Target, a DUF2442 domain-containing protein from Thermoleophilia: MLRVTEVETLDGHRLRVGFNDGVVRDVDCSFLLHGTLGEPLRDPDYFKQARVDEEARTVVWPNGLDPAPELLHGDNEPATPKRSRSTAIQA

Starting binder, a nanobody: QVQLQESGGGLVQPGGSLRLSCAASGSTSGILSTGWYRQDPGKGRELVALITPNGLTIYAGSVKGRFTISRDNAKNTVYLEMSSLKPEDTAVYYCNAIVARSRRIKLDFWGQGTQVTVSS

Here is the predicted structure of the unmutated complex.
């Protein structure tokens, strides 16, 4: 099962992400900067709070945004978020 | 479920101050962040301020230095202290909470909104 093992913030809205398959990838997180979960990432001090959560096995930010490892790895294209009566981000 | 109740809006002169409150009730243990958004008619809601469980605060550039967000964990209440208010701060202000329903599912909850009007 694919999981994130390491994360480092880079300049801009980019991350260096290490995975359990040995891949390391620099990810442009611009696709995450929307909705109530993603808007805070626009603040650099907030963006750099990214960490690997052992339970989620992926990158997590303080408000709970936790993109799927496959999304960060580049296996899947980002899906268009589904609309709901409350704003929710689909990862 | 989480219910959010805003209060503290009103009419104030330019340069004045207001304090908004957002009291959360219901299943509040899953709240991951609480914030304030504002909306002019016919426009989308914009983030004004947000506070996370670890106390990190974020502000829109237009309100930095004038607004302060804070949390009282004992009361499950988040405050927005607004000072040096300008006519362009006029909007409906909404409280938003992001709540974990499960590891993979996060949902937004919104208050009813409270009007802030800044005019002479």
């Amino acid at each position: 099962m694919l999981r994130v093992t390491e994360v480092e913030t880079l300049d801009g809205h980019r991350l260096r992400v290490g995975f359990n398959d040995g891949v390391v990838r620099d990810v442009d997180c611009s696709f995450l900067l929307h909705g109530t979960l993603g808007e805070p990432l626009r603040d650099p001090d907030y963006f750099k709070q990214a960490r690997v959560d052992e339970e989620a096995r992926t990158v997590v930010w303080p408000n709970g945004l936790d993109p799927a490892p496959e999304l960060l790895h580049g296996d899947n294209e980002p899906a268009t978020p589904k609309r709901s009566r409350s704003t929710a981000i689909q990862a | 479920q989480v219910q959010l109740q805003e209060s503290g809006g009103g009419l104030v002169q330019p340069g004045g101050s207001l304090r908004l409150s957002c009291a959360a009730s219901g299943s509040t243990s899953g709240i991951l962040s609480t914030g304030w958004y504002r909306q002019d008619p016919g426009k989308g809601r914009e983030l004004v301020a947000l506070i996370t469980p670890n106390g990190l605060t974020i502000y829109a550039g237009s309100v930095k230095g004038r607004f302060t967000i804070s949390r009282d964990n004992a009361k499950n209440t988040v405050y927005l202290e607004m000072s040096s208010l300008k006519p362009e701060d006029t909007a409906v202000y909404y409280c938003n909470a992001i709540v974990a329903r499960s590891r993979r599912i996060k949902l937004d909850f919104w208050g009813q909104g409270t009007q802030v009007t800044v005019s002479s």

The site combined helical target residues, including Pro40, Asp45, Tyr46 and Gln49, with loops bearing Thr36, Leu37, Asp43, Glu55, Pro62, Asn63, Gly64 and Asp66. At the start, the binder's CDR1 lay against target Asn63, and its CDR2 covered the surface around Pro40, Tyr46 and Pro62. CDR3 reached target Glu55, Gly64 and Asp66, and joined the framework in surrounding Thr36.

Every gain, loss or lack of effect described here, like every structure, was computed rather than measured. Numbering is sequential along each chain and follows no antibody scheme. Each variant was made by swapping binder residues in the template, the best design up to that point.

Ile98Leu, in CDR3, weakened the modelled interaction. Isoleucine had rested against target Thr36 and Leu37, whereas the leucine variant could not be placed reliably. The two side chains share size and hydrophobicity, so the position of the branch may have mattered.

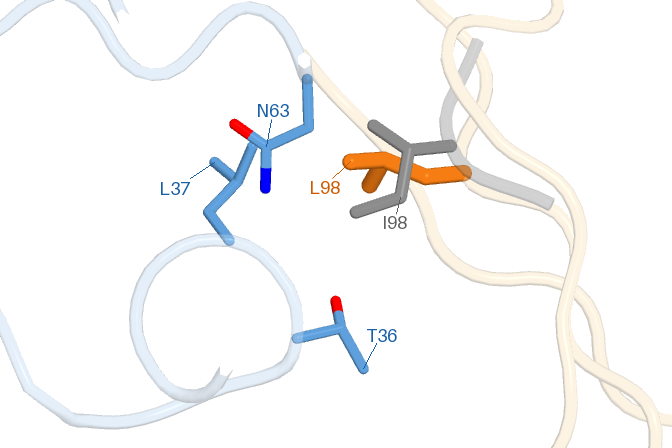
Ile98Leu near target Thr36, Leu37 and Asn63, with the old side chain gray, the new one orange and target residues blue. Each close-up shows one of several predicted models, with close polar atoms joined by dashes; only those that persist from model to model count as bonds in the text.

Arg103Tyr, also in CDR3, was disfavored by the calculation. Arginine had formed a salt bridge with target Glu55 and a hydrogen bond to its backbone. Tyrosine lacks the positive charge, a plausible cause, although the variant's structure was too uncertain to interpret.

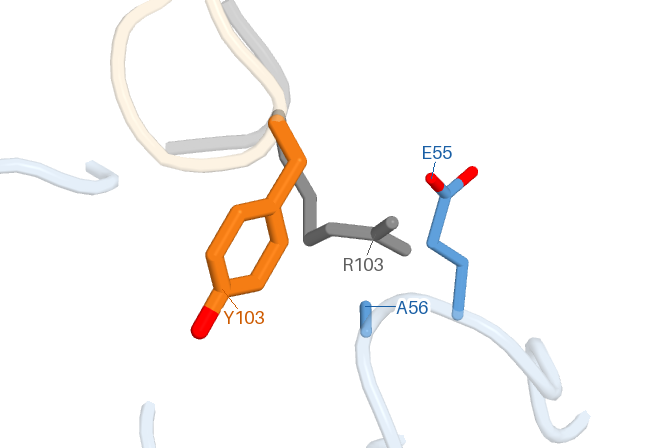
Arg103Tyr beside target Glu55 and Ala56.

The CDR2 swap Pro53Ser was predicted to be helpful and entered the template. Proline had only grazed target Pro62, and serine made no lasting contact, so the contacts did not explain the gain. Removing proline's restraint on the backbone may have let the loop settle differently.

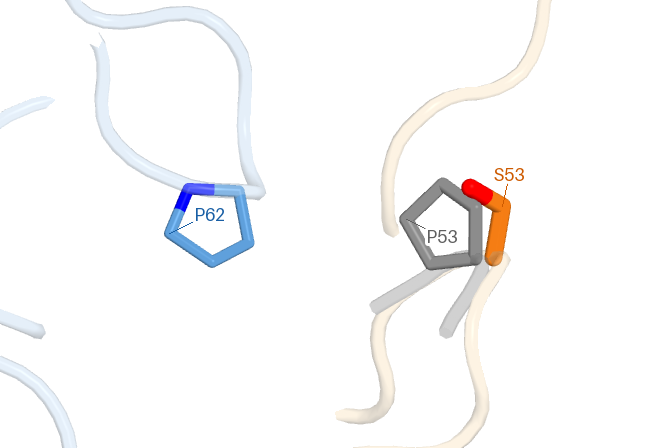
Pro53Ser near target Pro62.

Arg103Tyr, repeated on the new template, again made the modelled interaction weaker. Tyrosine lay against target Glu55 and Ala56, but the salt bridge was gone. Elsewhere, binder Tyr37 gained a hydrogen bond to the backbone of target Thr36, while binder Asp108 lost its bond to that residue. An aromatic ring seemed a poor substitute for a cation beside this glutamate.

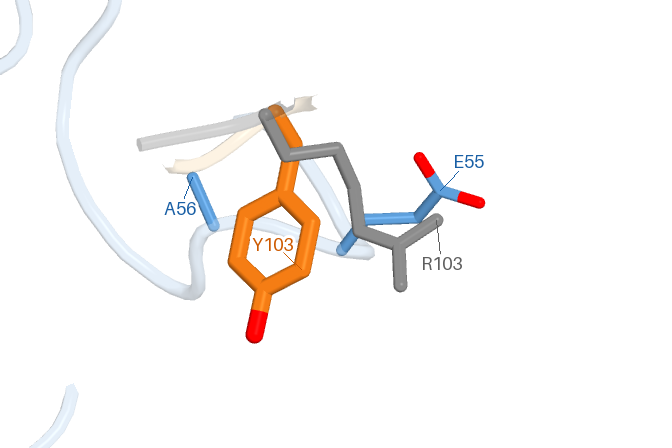
Arg103Tyr in the Ser53 template, with target Glu55 and Ala56.

The calculation disfavored Asn54Gly + Ala100Arg, in CDR2 and CDR3. Neither position held a persistent target contact before or after, but the interface shifted elsewhere. Binder Leu56 moved from target Tyr46 to Pro62, and binder Leu50 picked up Tyr46. A salt bridge formed between binder Lys64 and target Asp45, while that between binder Arg103 and target Glu55 disappeared. The harm appeared indirect and could not be assigned to either swap.

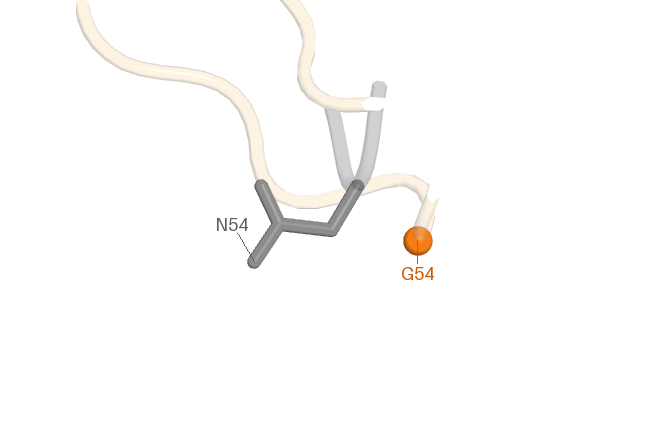
Asn54Gly, with no target residue close enough to be drawn.

With Leu50Gln + Leu56Phe, both in CDR2, the modelled interaction grew stronger, and both swaps were carried forward. Position 50 traded nonpolar contact with target Pro40 for hydrogen bonds to Asn63 and the Thr36 backbone. At position 56, leucine had met target Tyr46, whereas phenylalanine spread across Asp45, Tyr46 and Gln49. Binder Thr52 also gained contact with target Asn63. A broad ring plausibly suited this helical surface, but the variant did not separate the two contributions.

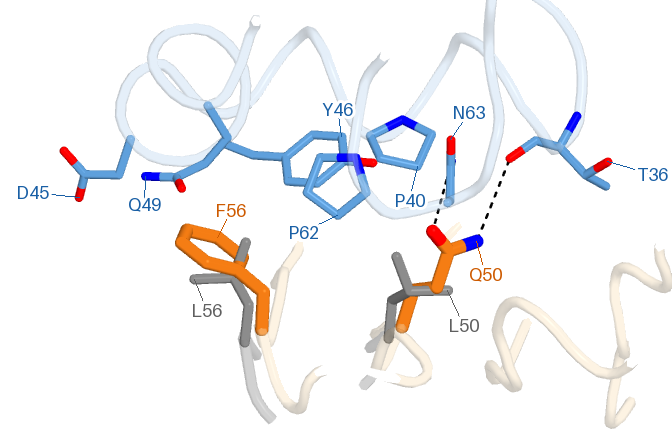
Leu50Gln + Leu56Phe among target Thr36, Pro40, Asp45, Tyr46, Gln49 and Asn63.

Tyr59Phe + Asp108Ser was predicted to be very harmful. In CDR2, Tyr59 had merely brushed target Asp43, while in CDR3, Asp108 had leaned on target Thr36 and hydrogen-bonded to it. No dependable arrangement of the complex emerged. The shorter, neutral serine may have failed to hold the threonine, though loss of the tyrosine hydroxyl could also have contributed.

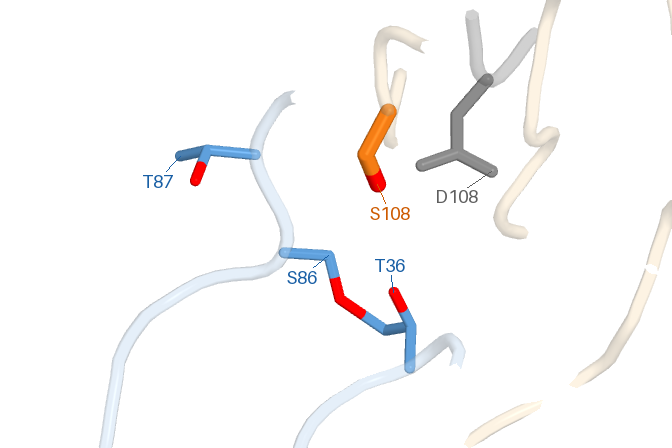
Asp108Ser with target Thr36, Ser86 and Thr87.

Phe56Arg made the modelled interaction much weaker. It removed the ring that had covered target Asp45, Tyr46 and Gln49, and left the binder's placement uncertain. Although nearby aspartates might seem to invite a cation, the result suggested that this position depended more on nonpolar packing than on charge.

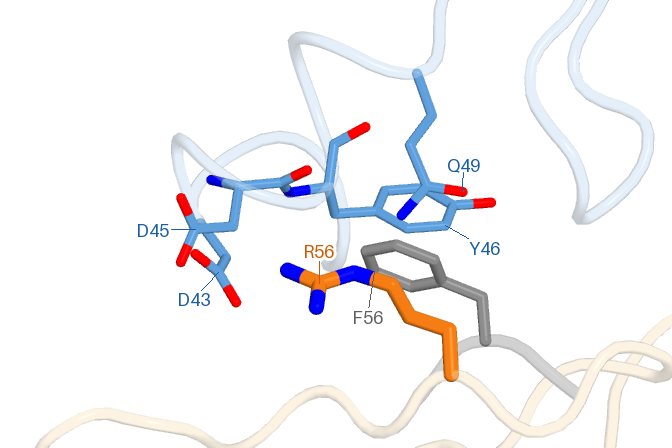
Phe56Arg beside target Asp43, Asp45, Tyr46 and Gln49.

The CDR3 pair Lys106Ser + Asp108Thr was heavily disfavored by the calculation. Lysine had hydrogen-bonded to the backbone of target Gly64 and formed a salt bridge with Asp66, while aspartate had bonded to target Thr36. Small neutral side chains probably could not reproduce these links, but the model was too doubtful to show new contacts, and neither swap could be blamed alone.

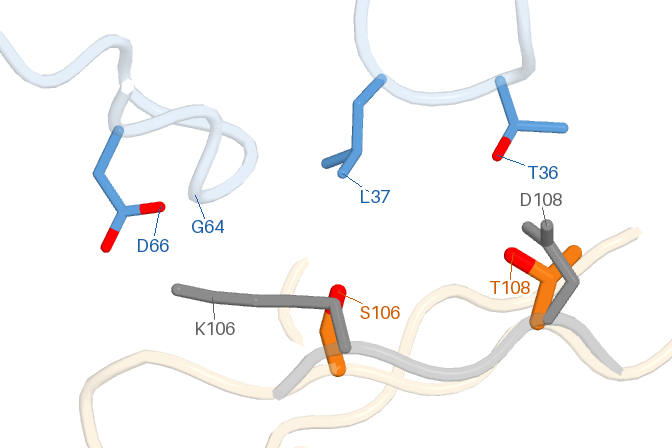
Lys106Ser + Asp108Thr laid onto the template's pose, with target Thr36, Leu37, Gly64 and Asp66.

Gln50Ile strengthened the modelled interaction, and this variant became the template. Isoleucine gave up the hydrogen bonds to target Thr36 and Asn63 and settled against Pro40, as the original leucine had. The gain came even though binder Tyr37, Leu47 and Thr52 lost contact with target Thr36, Pro40 and Asn63, respectively. Burying an amide costs hydration energy that its new hydrogen bonds may not repay, so a hydrocarbon probably suited the proline ring better. This also hinted that Phe56 had driven the earlier paired gain.

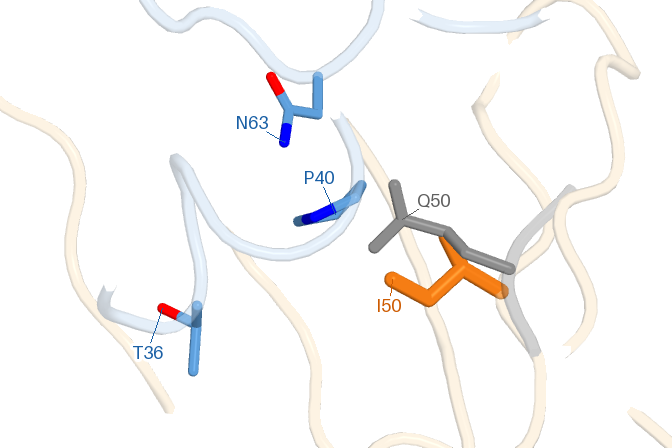
Gln50Ile among target Thr36, Pro40 and Asn63.

Lys106Gln was predicted to be harmful. Glutamine kept the hydrogen bond to the backbone of target Gly64 and reached Leu37, but offered Asp66 a neutral hydrogen bond in place of a salt bridge. New contacts from binder Ser33 to target Asn63, and from binder Arg104 to target Ala56 and Asp66, did not compensate. The charge therefore seemed important.

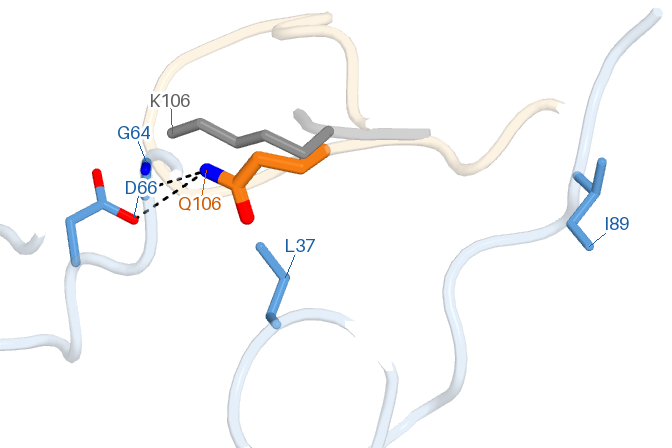
Lys106Gln with target Leu37, Gly64 and Asp66.

After the CDR1 swap Ser33Asn, the modelled interaction was far weaker. Serine had been in only marginal contact with target Asn63, and the variant yielded no trustworthy binding geometry. The larger amide may have crowded a tight space, but no observed contact established this.

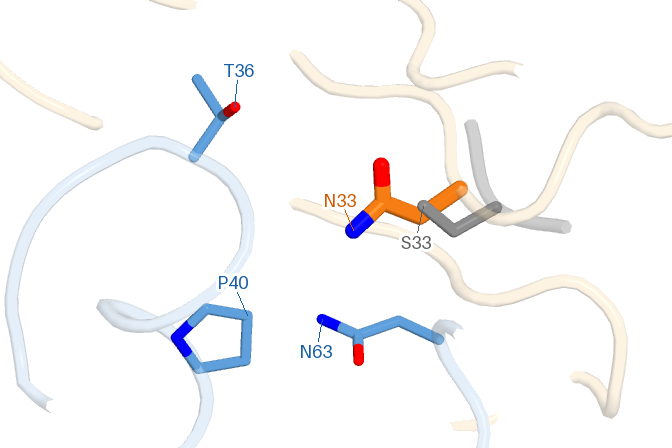
Ser33Asn near target Thr36, Pro40 and Asn63.

Asn96Met, at the base of CDR3, was predicted to be harmless but no real improvement, and it was not kept. Methionine pressed against target Thr36, which asparagine had scarcely reached. Binder Ile98 and Asp108 meanwhile lost their contacts with that threonine, including the hydrogen bond. One way of holding it had apparently replaced another.

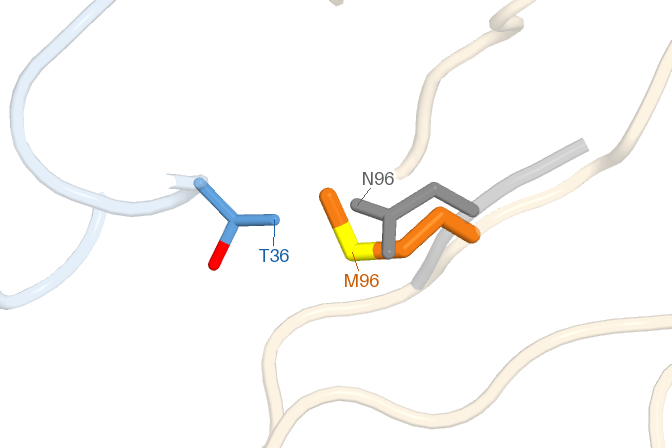
Asn96Met beside target Thr36.

The calculation strongly disfavored Lys106Met. Methionine lay along target Leu37 and Gly64 but made neither the backbone hydrogen bond nor the salt bridge to Asp66. Together with the glutamine result, this suggested a graded requirement: losing the charge was costly, and losing the hydrogen-bond donor as well was costlier.

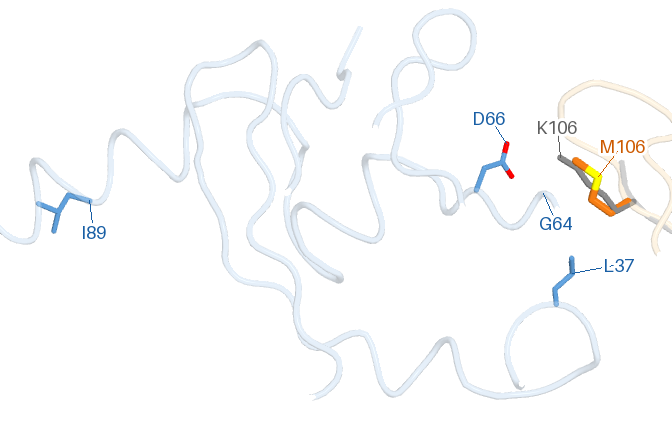
Lys106Met with target Leu37, Gly64 and Asp66.

Arg104His, in CDR3, left the modelled interaction essentially unchanged, and the template kept its arginine. That residue had no consistent partner, and histidine only skimmed target Asp66. Positive charge in this loop seemed to count mainly where it directly met an acidic group.

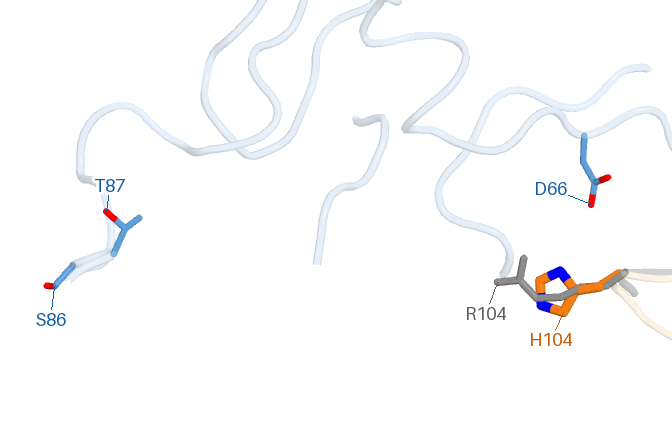
Arg104His near target Asp66, Ser86 and Thr87.

Thr52Val, in CDR2, was favored by the calculation and was retained. Threonine in the template had contacted target Pro62, whereas valine nestled among Tyr46, Pro62 and Asn63. Binder Asn54 gained a hydrogen bond to target Gln49, and binder Tyr37 and Ile58 regained contact with target Thr36 and Pro40, respectively. Exchanging a hydroxyl for a methyl preserved the shape and probably made a better match to the neighboring rings.

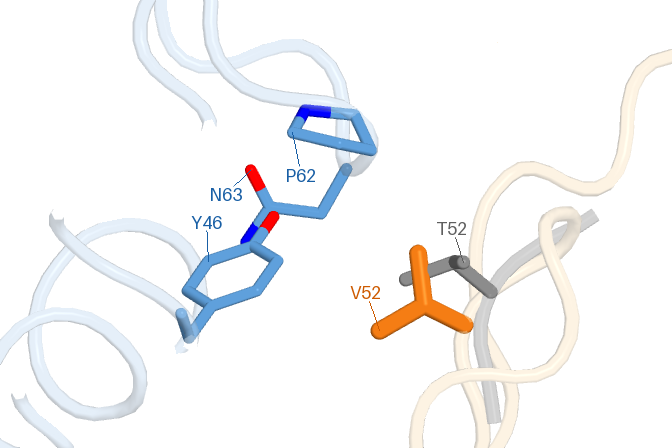
Thr52Val among target Tyr46, Pro62 and Asn63.

The best design overall carried Leu50Ile + Thr52Val + Pro53Ser + Leu56Phe, all in CDR2. Its interface was modelled with confidence, and its predicted interaction was far stronger than that of the starting nanobody.

Final sequence: QVQLQESGGGLVQPGGSLRLSCAASGSTSGILSTGWYRQDPGKGRELVAIIVSNGFTIYAGSVKGRFTISRDNAKNTVYLEMSSLKPEDTAVYYCNAIVARSRRIKLDFWGQGTQVTVSS

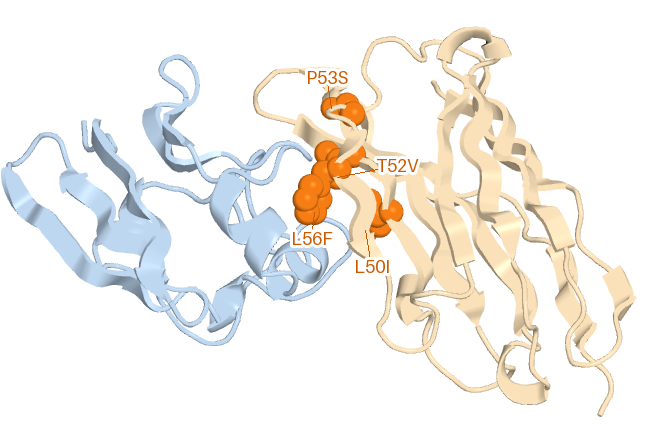
The final complex, with the target pale blue, the binder pale orange and the side chains that differ from the start as orange spheres.

Taken together, the predictions favored a nonpolar CDR2 face over target Pro40, Tyr46 and Pro62. That meant branched aliphatic side chains at binder positions 50 and 52 and probably an aromatic ring at 56, alongside the unchanged Ile58, with serine preferred to proline at 53. In CDR3 they favored long cations beside the acidic loops: Lys106 for target Asp66 and the Gly64 backbone, and Arg103 for target Glu55, although that salt bridge was absent from the final model. Target Thr36 remained enclosed by binder Tyr37, Ile98, Asp108 and Trp110.

The changes to avoid, by these calculations, were glutamine at binder position 50, arginine at 56, asparagine in place of the small Ser33, leucine at 98, tyrosine at 103 and neutral residues at 106. Replacing Asp108 also looked risky, though it was only tested alongside other swaps. Extra hydrogen bonds or contacts did not by themselves improve the prediction, which tended to reward side chains that matched the local polarity and charge of the target.